The starting design is a nanobody modelled against a DNA damage-inducible protein from Enterobacteriaceae, or possibly one domain of it.

Target: MRINITLDKEQKIGQQIVDAFQNELTRKVRCAFPTTRVTVKKGSVTGVELLGFDKESDREALDGILQEVWEDEGWR

Starting nanobody: QVQLQESGGGLVQAGGSLRLSCAASGRYNFLYTMGWFRQAPGKEREFVAAIRYSGKVIKYVDSVKGRFTISRDNSKNTVYLEMNSLKPEDTAVYYCGAQSGLGDDDFDEEDVEYWGQGTQVTVSS

Folding the sequences together gives this model.
Amino acid sequence: MRINITLDKEQKIGQQIVDAFQNELTRKVRCAFPTTRVTVKKGSVTGVELLGFDKESDREALDGILQEVWEDEGWR
Amino acid sequence: QVQLQESGGGLVQAGGSLRLSCAASGRYNFLYTMGWFRQAPGKEREFVAAIRYSGKVIKYVDSVKGRFTISRDNSKNTVYLEMNSLKPEDTAVYYCGAQSGLGDDDFDEEDVEYWGQGTQVTVSS
């Protein structure tokens, strides 16, 4: 199972922020889905790709985790 | 992968009120700060107001402070602009925009990823 995140603000976001986001999202996701691999990269369009998460309840749980990390300022 | 649809525009007399809506569709709406721009005939498009998914207002342009209120209802994925004490100078096409909000408290036009089609507001004297 994999999660791929693309961040649109590639010229405004430093690589340190990208790495910190990847690390925190990985920690939070693995509390519920221990073998999940998370990759965060910069790109031209913001995107979220969930691979191997076929249950709607799993995708909803991941949405909640992503939102929590996205809105948290403590890991930055 | 967000689609935006504005509504609520129309013709109103000076001193009147309107409420604009911007409905967002998509799975990951929580990634986006949303806001309003407006463009009067013959002028450049200007920022009006912006709000984070959390409900935190980023700012208002000075010309609308105290008269306009931006808000959002995340259960409906909709952002509102309540416009009171309208003036002829507020006449414009109002555009809804969305940009990703990670780590950033600005809302710059060049960073807007998705735009609505616009809704016309006309304020008669």

Residues are numbered sequentially along each chain, not by an antibody scheme. The binder's CDR1 lies against a target helix bearing Asp63, Leu66, Gln67 and Trp70. CDR3 places Leu102 against the target's Trp70 and Trp75, and acidic side chains beside its Lys9 and Lys12. All structures and binding outcomes here are computed predictions, not laboratory measurements.

## Candidate 1

Problem: The binder's Tyr28, in CDR1, rests on the target's Val48 and Leu66. What does Y28L do?

Solution: It scores far below the parent sequence, with no reliable pose. Leucine is hydrophobic too, but probably lacks the ring's reach and broad face.

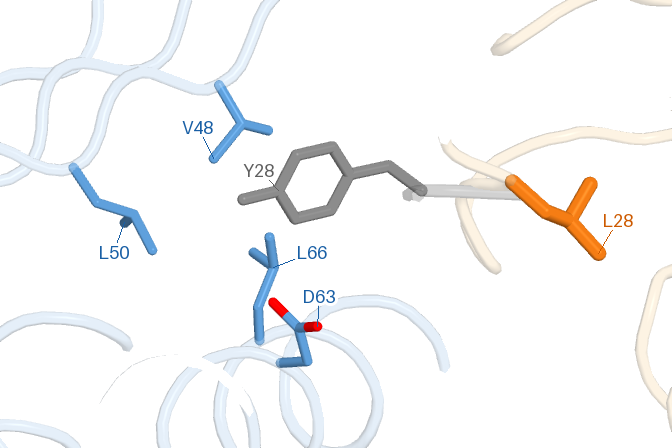
Y28L overlaid on the parent pose near Val48, Asp63 and Leu66, with the old side chain gray, the new one orange and target residues blue. Only one of the repeated predictions is pictured each time, with dashes for its possible hydrogen bonds; the discussion ignores those that don't recur across predictions.

## Candidate 2

Problem: Tyr53, in CDR2, only grazes the target's Gln67 and Glu71. How does Y53L fare?

Solution: It is a much poorer predicted binder and cannot be placed with confidence. Such light contacts do not explain the loss.

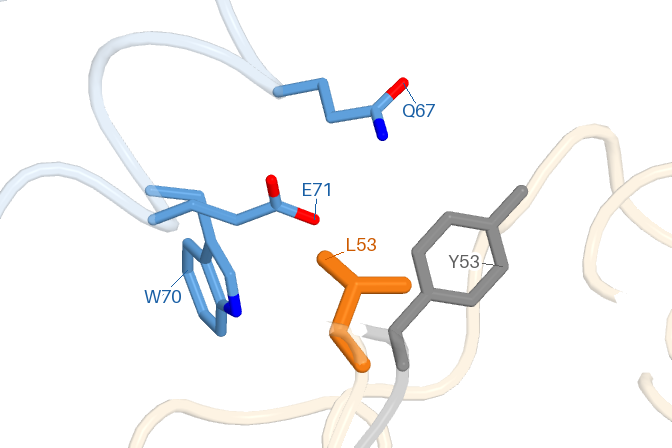
Y53L overlaid on the parent pose near Gln67, Trp70 and Glu71.

## Candidate 3

Problem: Leu31, in CDR1, lies against the target's Trp70 and hydrogen-bonds to it through the backbone. What follows from L31D?

Solution: The candidate underperforms badly in silico, leaving the pose uncertain. Burying a charge against this hydrophobic surface is likely costly.

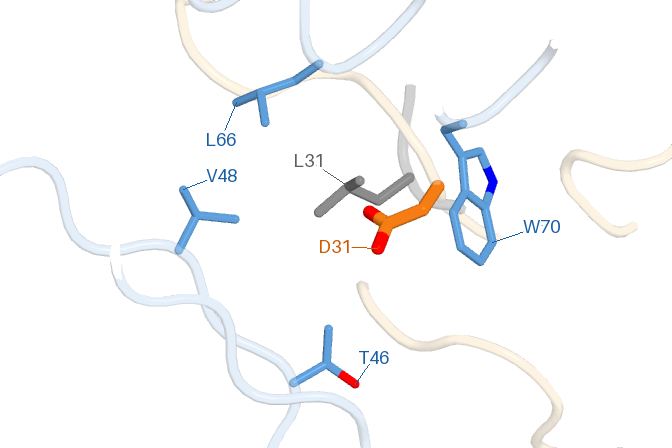
L31D near Val48, Leu66 and Trp70.

## Candidate 4

Problem: What if L31P puts proline in place of that leucine against the target's Trp70?

Solution: It scores far below the parent sequence, and no dependable pose emerges. Proline is nonpolar, but its short ring may pack poorly and constrain the loop.

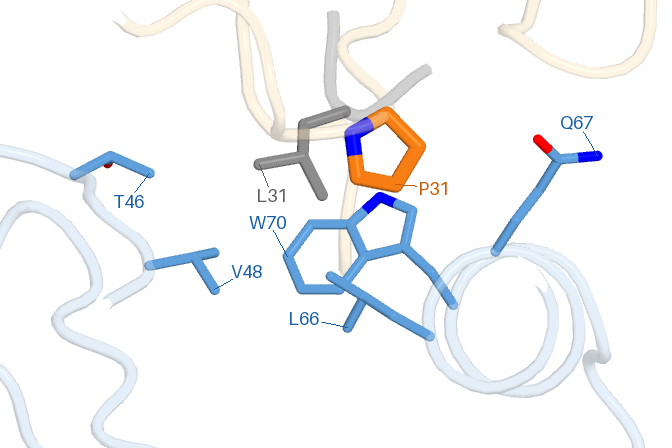
L31P near Val48, Leu66 and Trp70.

## Candidate 5

Problem: Phe30, in CDR1, lies along the target's Asp63, Leu66 and Gln67. What is the effect of F30Q?

Solution: Predicted binding is far poorer, with no trustworthy pose. A flexible, polar amide probably cannot replace a flat hydrophobic ring on this helix.

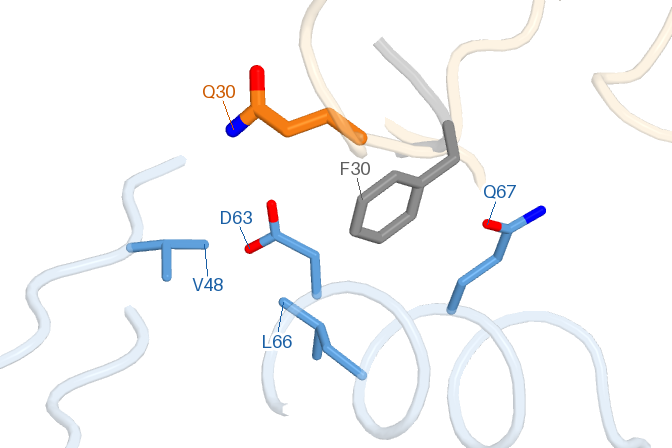
F30Q overlaid on the parent pose near Asp63, Leu66 and Gln67.

## Candidate 6

Problem: Asp106, in CDR3, has no lasting contact with the target. What happens when D106E lengthens it?

Solution: It scores level with the parent sequence and is not kept. Glu106 forms a salt bridge with the target's Lys12, while the binder's Ser100 loses its packing on Trp70. The binder's Asp108 and Asp111 already pair with Lys12, so another partner may add little.

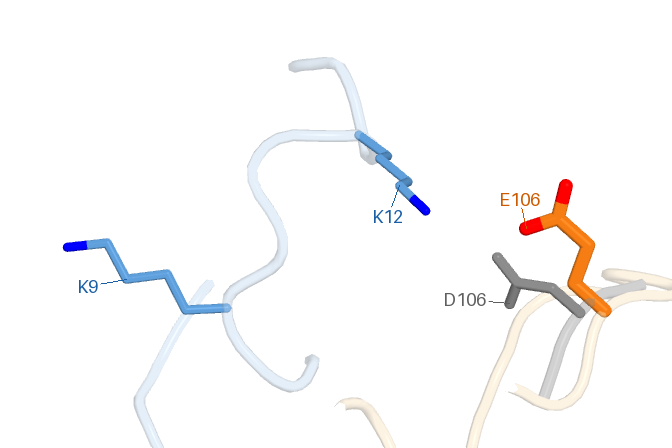
D106E near Lys9 and Lys12.

## Candidate 7

Problem: Tyr32, in CDR1, just brushes the target's Thr46. How does Y32L compare?

Solution: The modelled interface deteriorates sharply and the pose shifts. Leu32 only skims the target's Asp63 and Leu66. The binder's Phe30, Tyr53 and Leu102 gain packing, but Arg27 loses its salt bridges to the target's Glu56 and Asp63. The tyrosine may help position the loop.

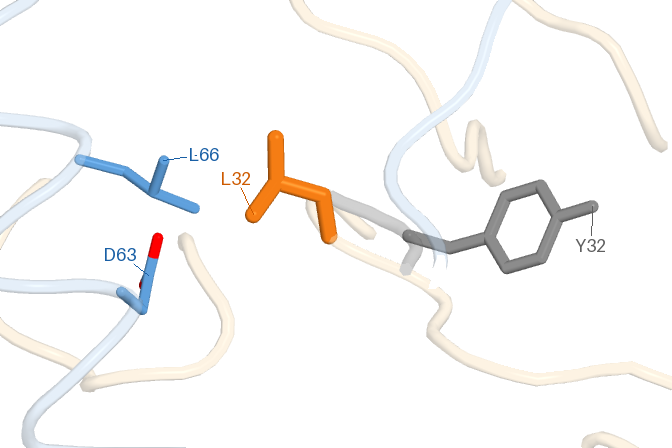
Y32L near Asp63 and Leu66, with the parent overlaid on the new pose.

## Candidate 8

Problem: Gln99, in CDR3, makes faint contact with the target's Lys9. What comes of Q99E?

Solution: Predicted binding is essentially unchanged, so the parent sequence stays. Glu99 forms a salt bridge with Lys9, and the binder's Leu102 gains contact with the target's Phe21. The new ion pair may barely repay the cost of shedding water.

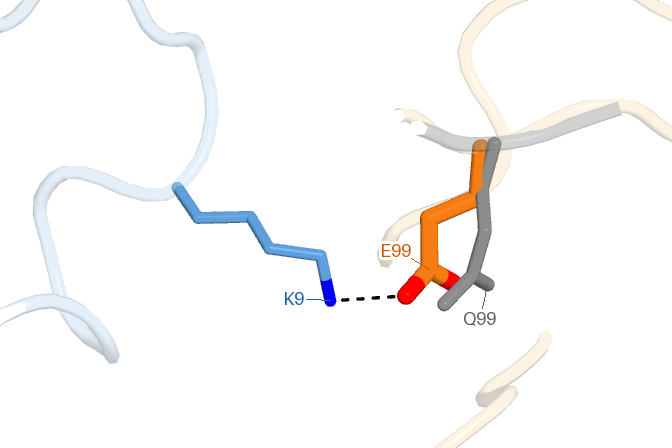
Q99E beside Lys9.

## Candidate 9

Problem: L31N exchanges the leucine on the target's Trp70 for a neutral amide. What is the result?

Solution: It underperforms heavily in silico and has no convincing pose. Alongside the aspartate result, this suggests that a short polar side chain is unsuitable here even without a charge.

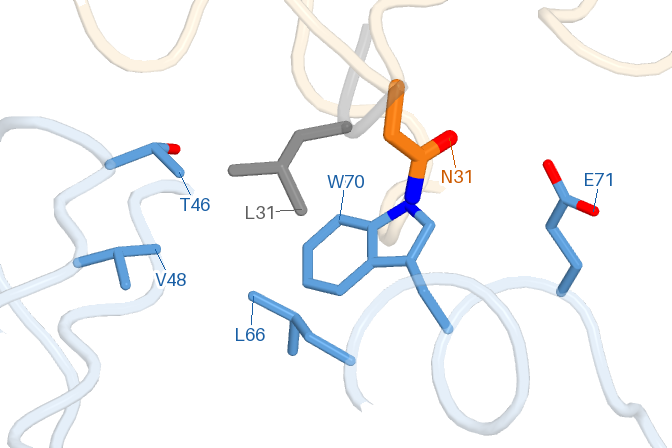
L31N overlaid on the parent pose near Val48, Leu66 and Trp70.

## Candidate 10

Problem: F30Y adds a hydroxyl to the ring lying on the target's Asp63, Leu66 and Gln67. How does it score?

Solution: Far below the parent sequence, with the pose unresolved. Aromaticity alone seems insufficient: the site may lack room or a partner for a polar tip.

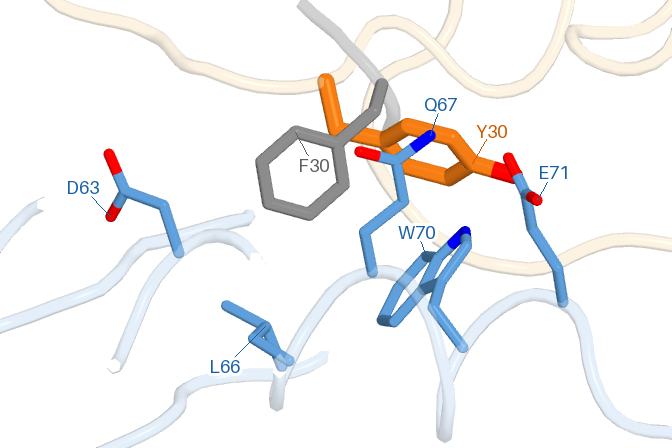
F30Y overlaid on the parent pose near Asp63, Leu66, Gln67 and Trp70.

## Candidate 11

Problem: What happens when L31M replaces the leucine against the target's Trp70 with methionine?

Solution: The modelled interface improves, and this becomes the parent sequence. Met31 packs against both Trp70 and Val48 of the target. The backbone hydrogen bond to Trp70 now comes from the binder's Phe30, which also packs there. Leu102 gains the target's Phe21, while Ser100 loses Trp70. A longer, flexible hydrophobic chain probably fills this patch more fully.

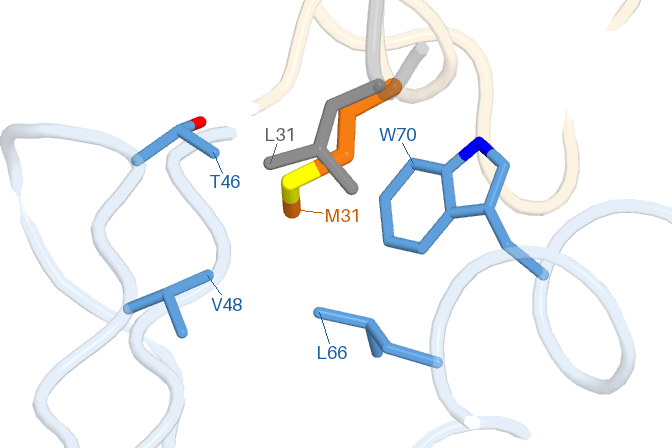
L31M near Val48, Leu66 and Trp70.

## Candidate 12

Problem: Ser100, in CDR3, now rests on the target's Thr46. What does adding S100Q do?

Solution: It is a far better predicted binder, and the parent sequence now carries L31M+S100Q. Gln100 hydrogen-bonds to the backbone of the target's Asp8 and packs against Asp8, Lys9 and Thr46. The binder's Leu102 trades the target's Leu7 for Ile17, Glu110 pairs with Lys12, and Glu113 gains packing on Thr46. Glutamine likely spans a gap that serine cannot, anchoring CDR3.

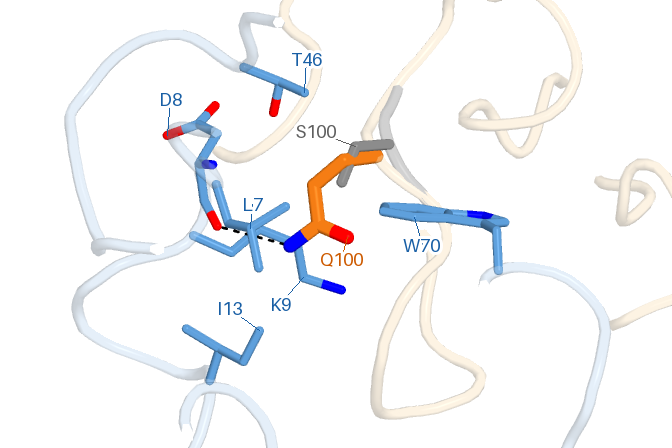
S100Q near Asp8, Lys9 and Thr46.

## Candidate 13

Problem: Arg27, in CDR1, forms salt bridges with the target's Glu56 and Asp63, but sits near its like-charged Arg59. How does R27K perform?

Solution: It scores about the same and is not carried forward. Lys27 keeps only the Asp63 salt bridge. Relief from Arg59 repulsion may offset the lost contacts.

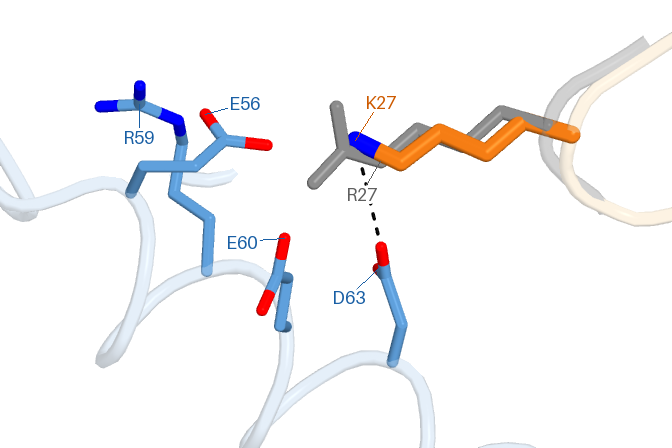
R27K near Glu56, Arg59 and Asp63.

## Candidate 14

Problem: The binder's Tyr28 now packs against the target's Val48, Asp63 and Leu66, and hydrogen-bonds to Asp63. What follows from Y28V?

Solution: The modelled interface deteriorates greatly. Val28 holds no stable contact and the pose moves. Despite new packing elsewhere, the binder loses Arg27's salt bridge to the target's Asp63 and Phe30's hydrogen bond to Trp70. Like leucine, valine seems too small to stand in for the ring.

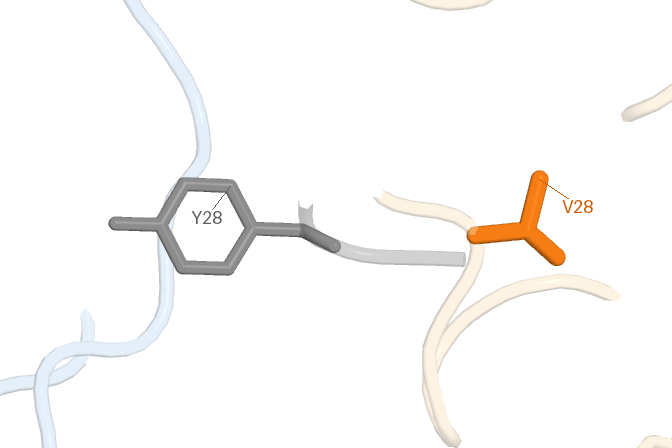
Y28V with the parent overlaid on the new pose and no target residue close enough to draw.

## Candidate 15

Problem: Leu102, in CDR3, sits among the target's Ile17, Phe21, Trp70 and Trp75. What is the effect of L102Y?

Solution: It scores below the parent sequence. Tyr102 keeps those neighbours and adds packing and a hydrogen bond with the target's Arg76. The binder's Gln100 rearranges, gaining a backbone hydrogen bond to Lys9 and contact with Trp70 but losing its packing on Asp8 and Lys9. The bulkier ring may unsettle the loop.

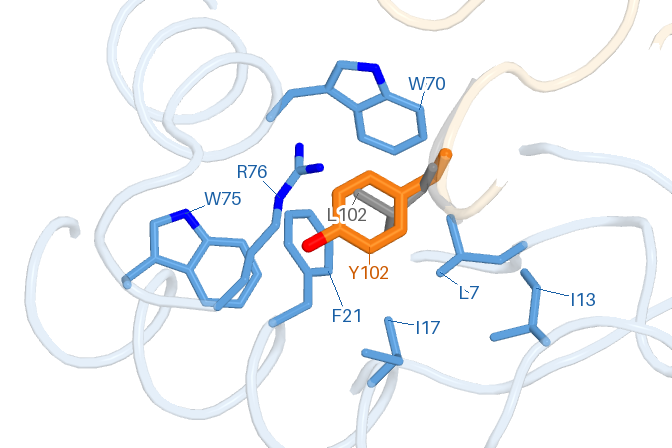
L102Y among Ile17, Phe21, Trp70, Trp75 and Arg76.

## Candidate 16

Problem: Glu113, in CDR3, packs against the target's Thr46 and like-charged Asp8, and hydrogen-bonds to Thr46's side chain and backbone. How does E113L fare?

Solution: It underperforms by a wide margin in silico. Leu113 touches only Asp8, and the binder's Gln100 swaps its packing on the target's Asp8, Lys9 and Thr46 for Leu7 and Gln11. The lost hydrogen bonds probably outweigh any relief from charge repulsion.

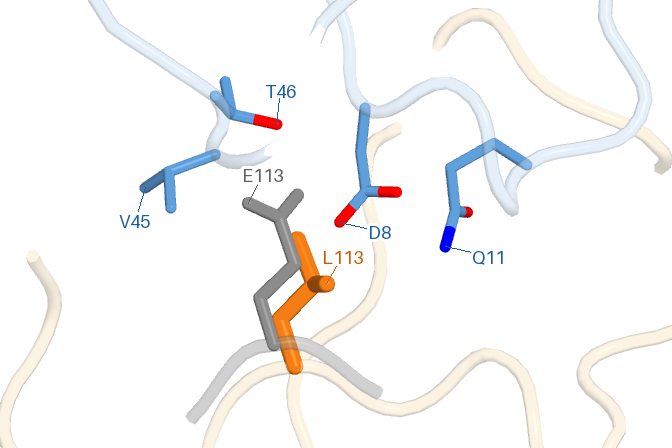
E113L near Asp8, Val45 and Thr46.

## What the target wants

The best design is L31M+S100Q, which scores far above the start and has a confidently predicted interface.

Final nanobody: QVQLQESGGGLVQAGGSLRLSCAASGRYNFMYTMGWFRQAPGKEREFVAAIRYSGKVIKYVDSVKGRFTISRDNSKNTVYLEMNSLKPEDTAVYYCGAQQGLGDDDFDEEDVEYWGQGTQVTVSS

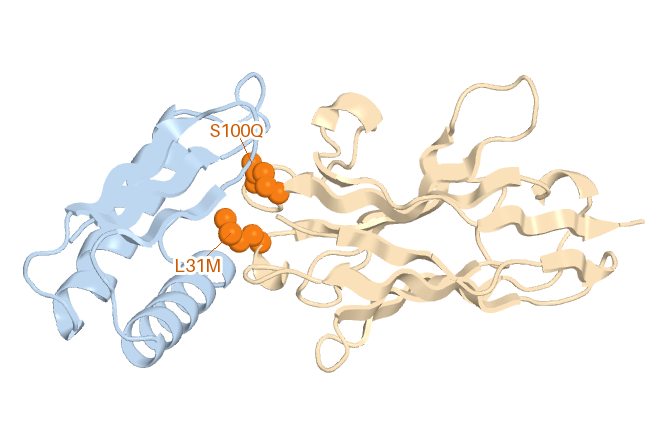
The final complex, with the target pale blue, the binder pale orange and the changed side chains as orange spheres.

The predictions favor hydrophobic cover over the target's Val48, Leu66 and Trp70, supplied by the binder's Tyr28, Phe30 and a long, flexible Met31. Compact Leu102 suits the pocket between the target's Ile17, Phe21, Trp70 and Trp75. Beside it, they favor polar side chains long enough to reach the target's backbone: Gln100 for Asp8 and Glu113 for Thr46. Binder position 27 accepts arginine or lysine opposite Asp63. Acidic CDR3 residues face the target's Lys9 and Lys12, though the extra salt bridges tried there bring no predicted gain.

The predictions argue against smaller aliphatic residues at binder position 28, polar groups at 30, short polar residues or proline at 31, tyrosine at 102 and leucine at 113. They also favor keeping Tyr32 and Tyr53, however light their starting contacts look.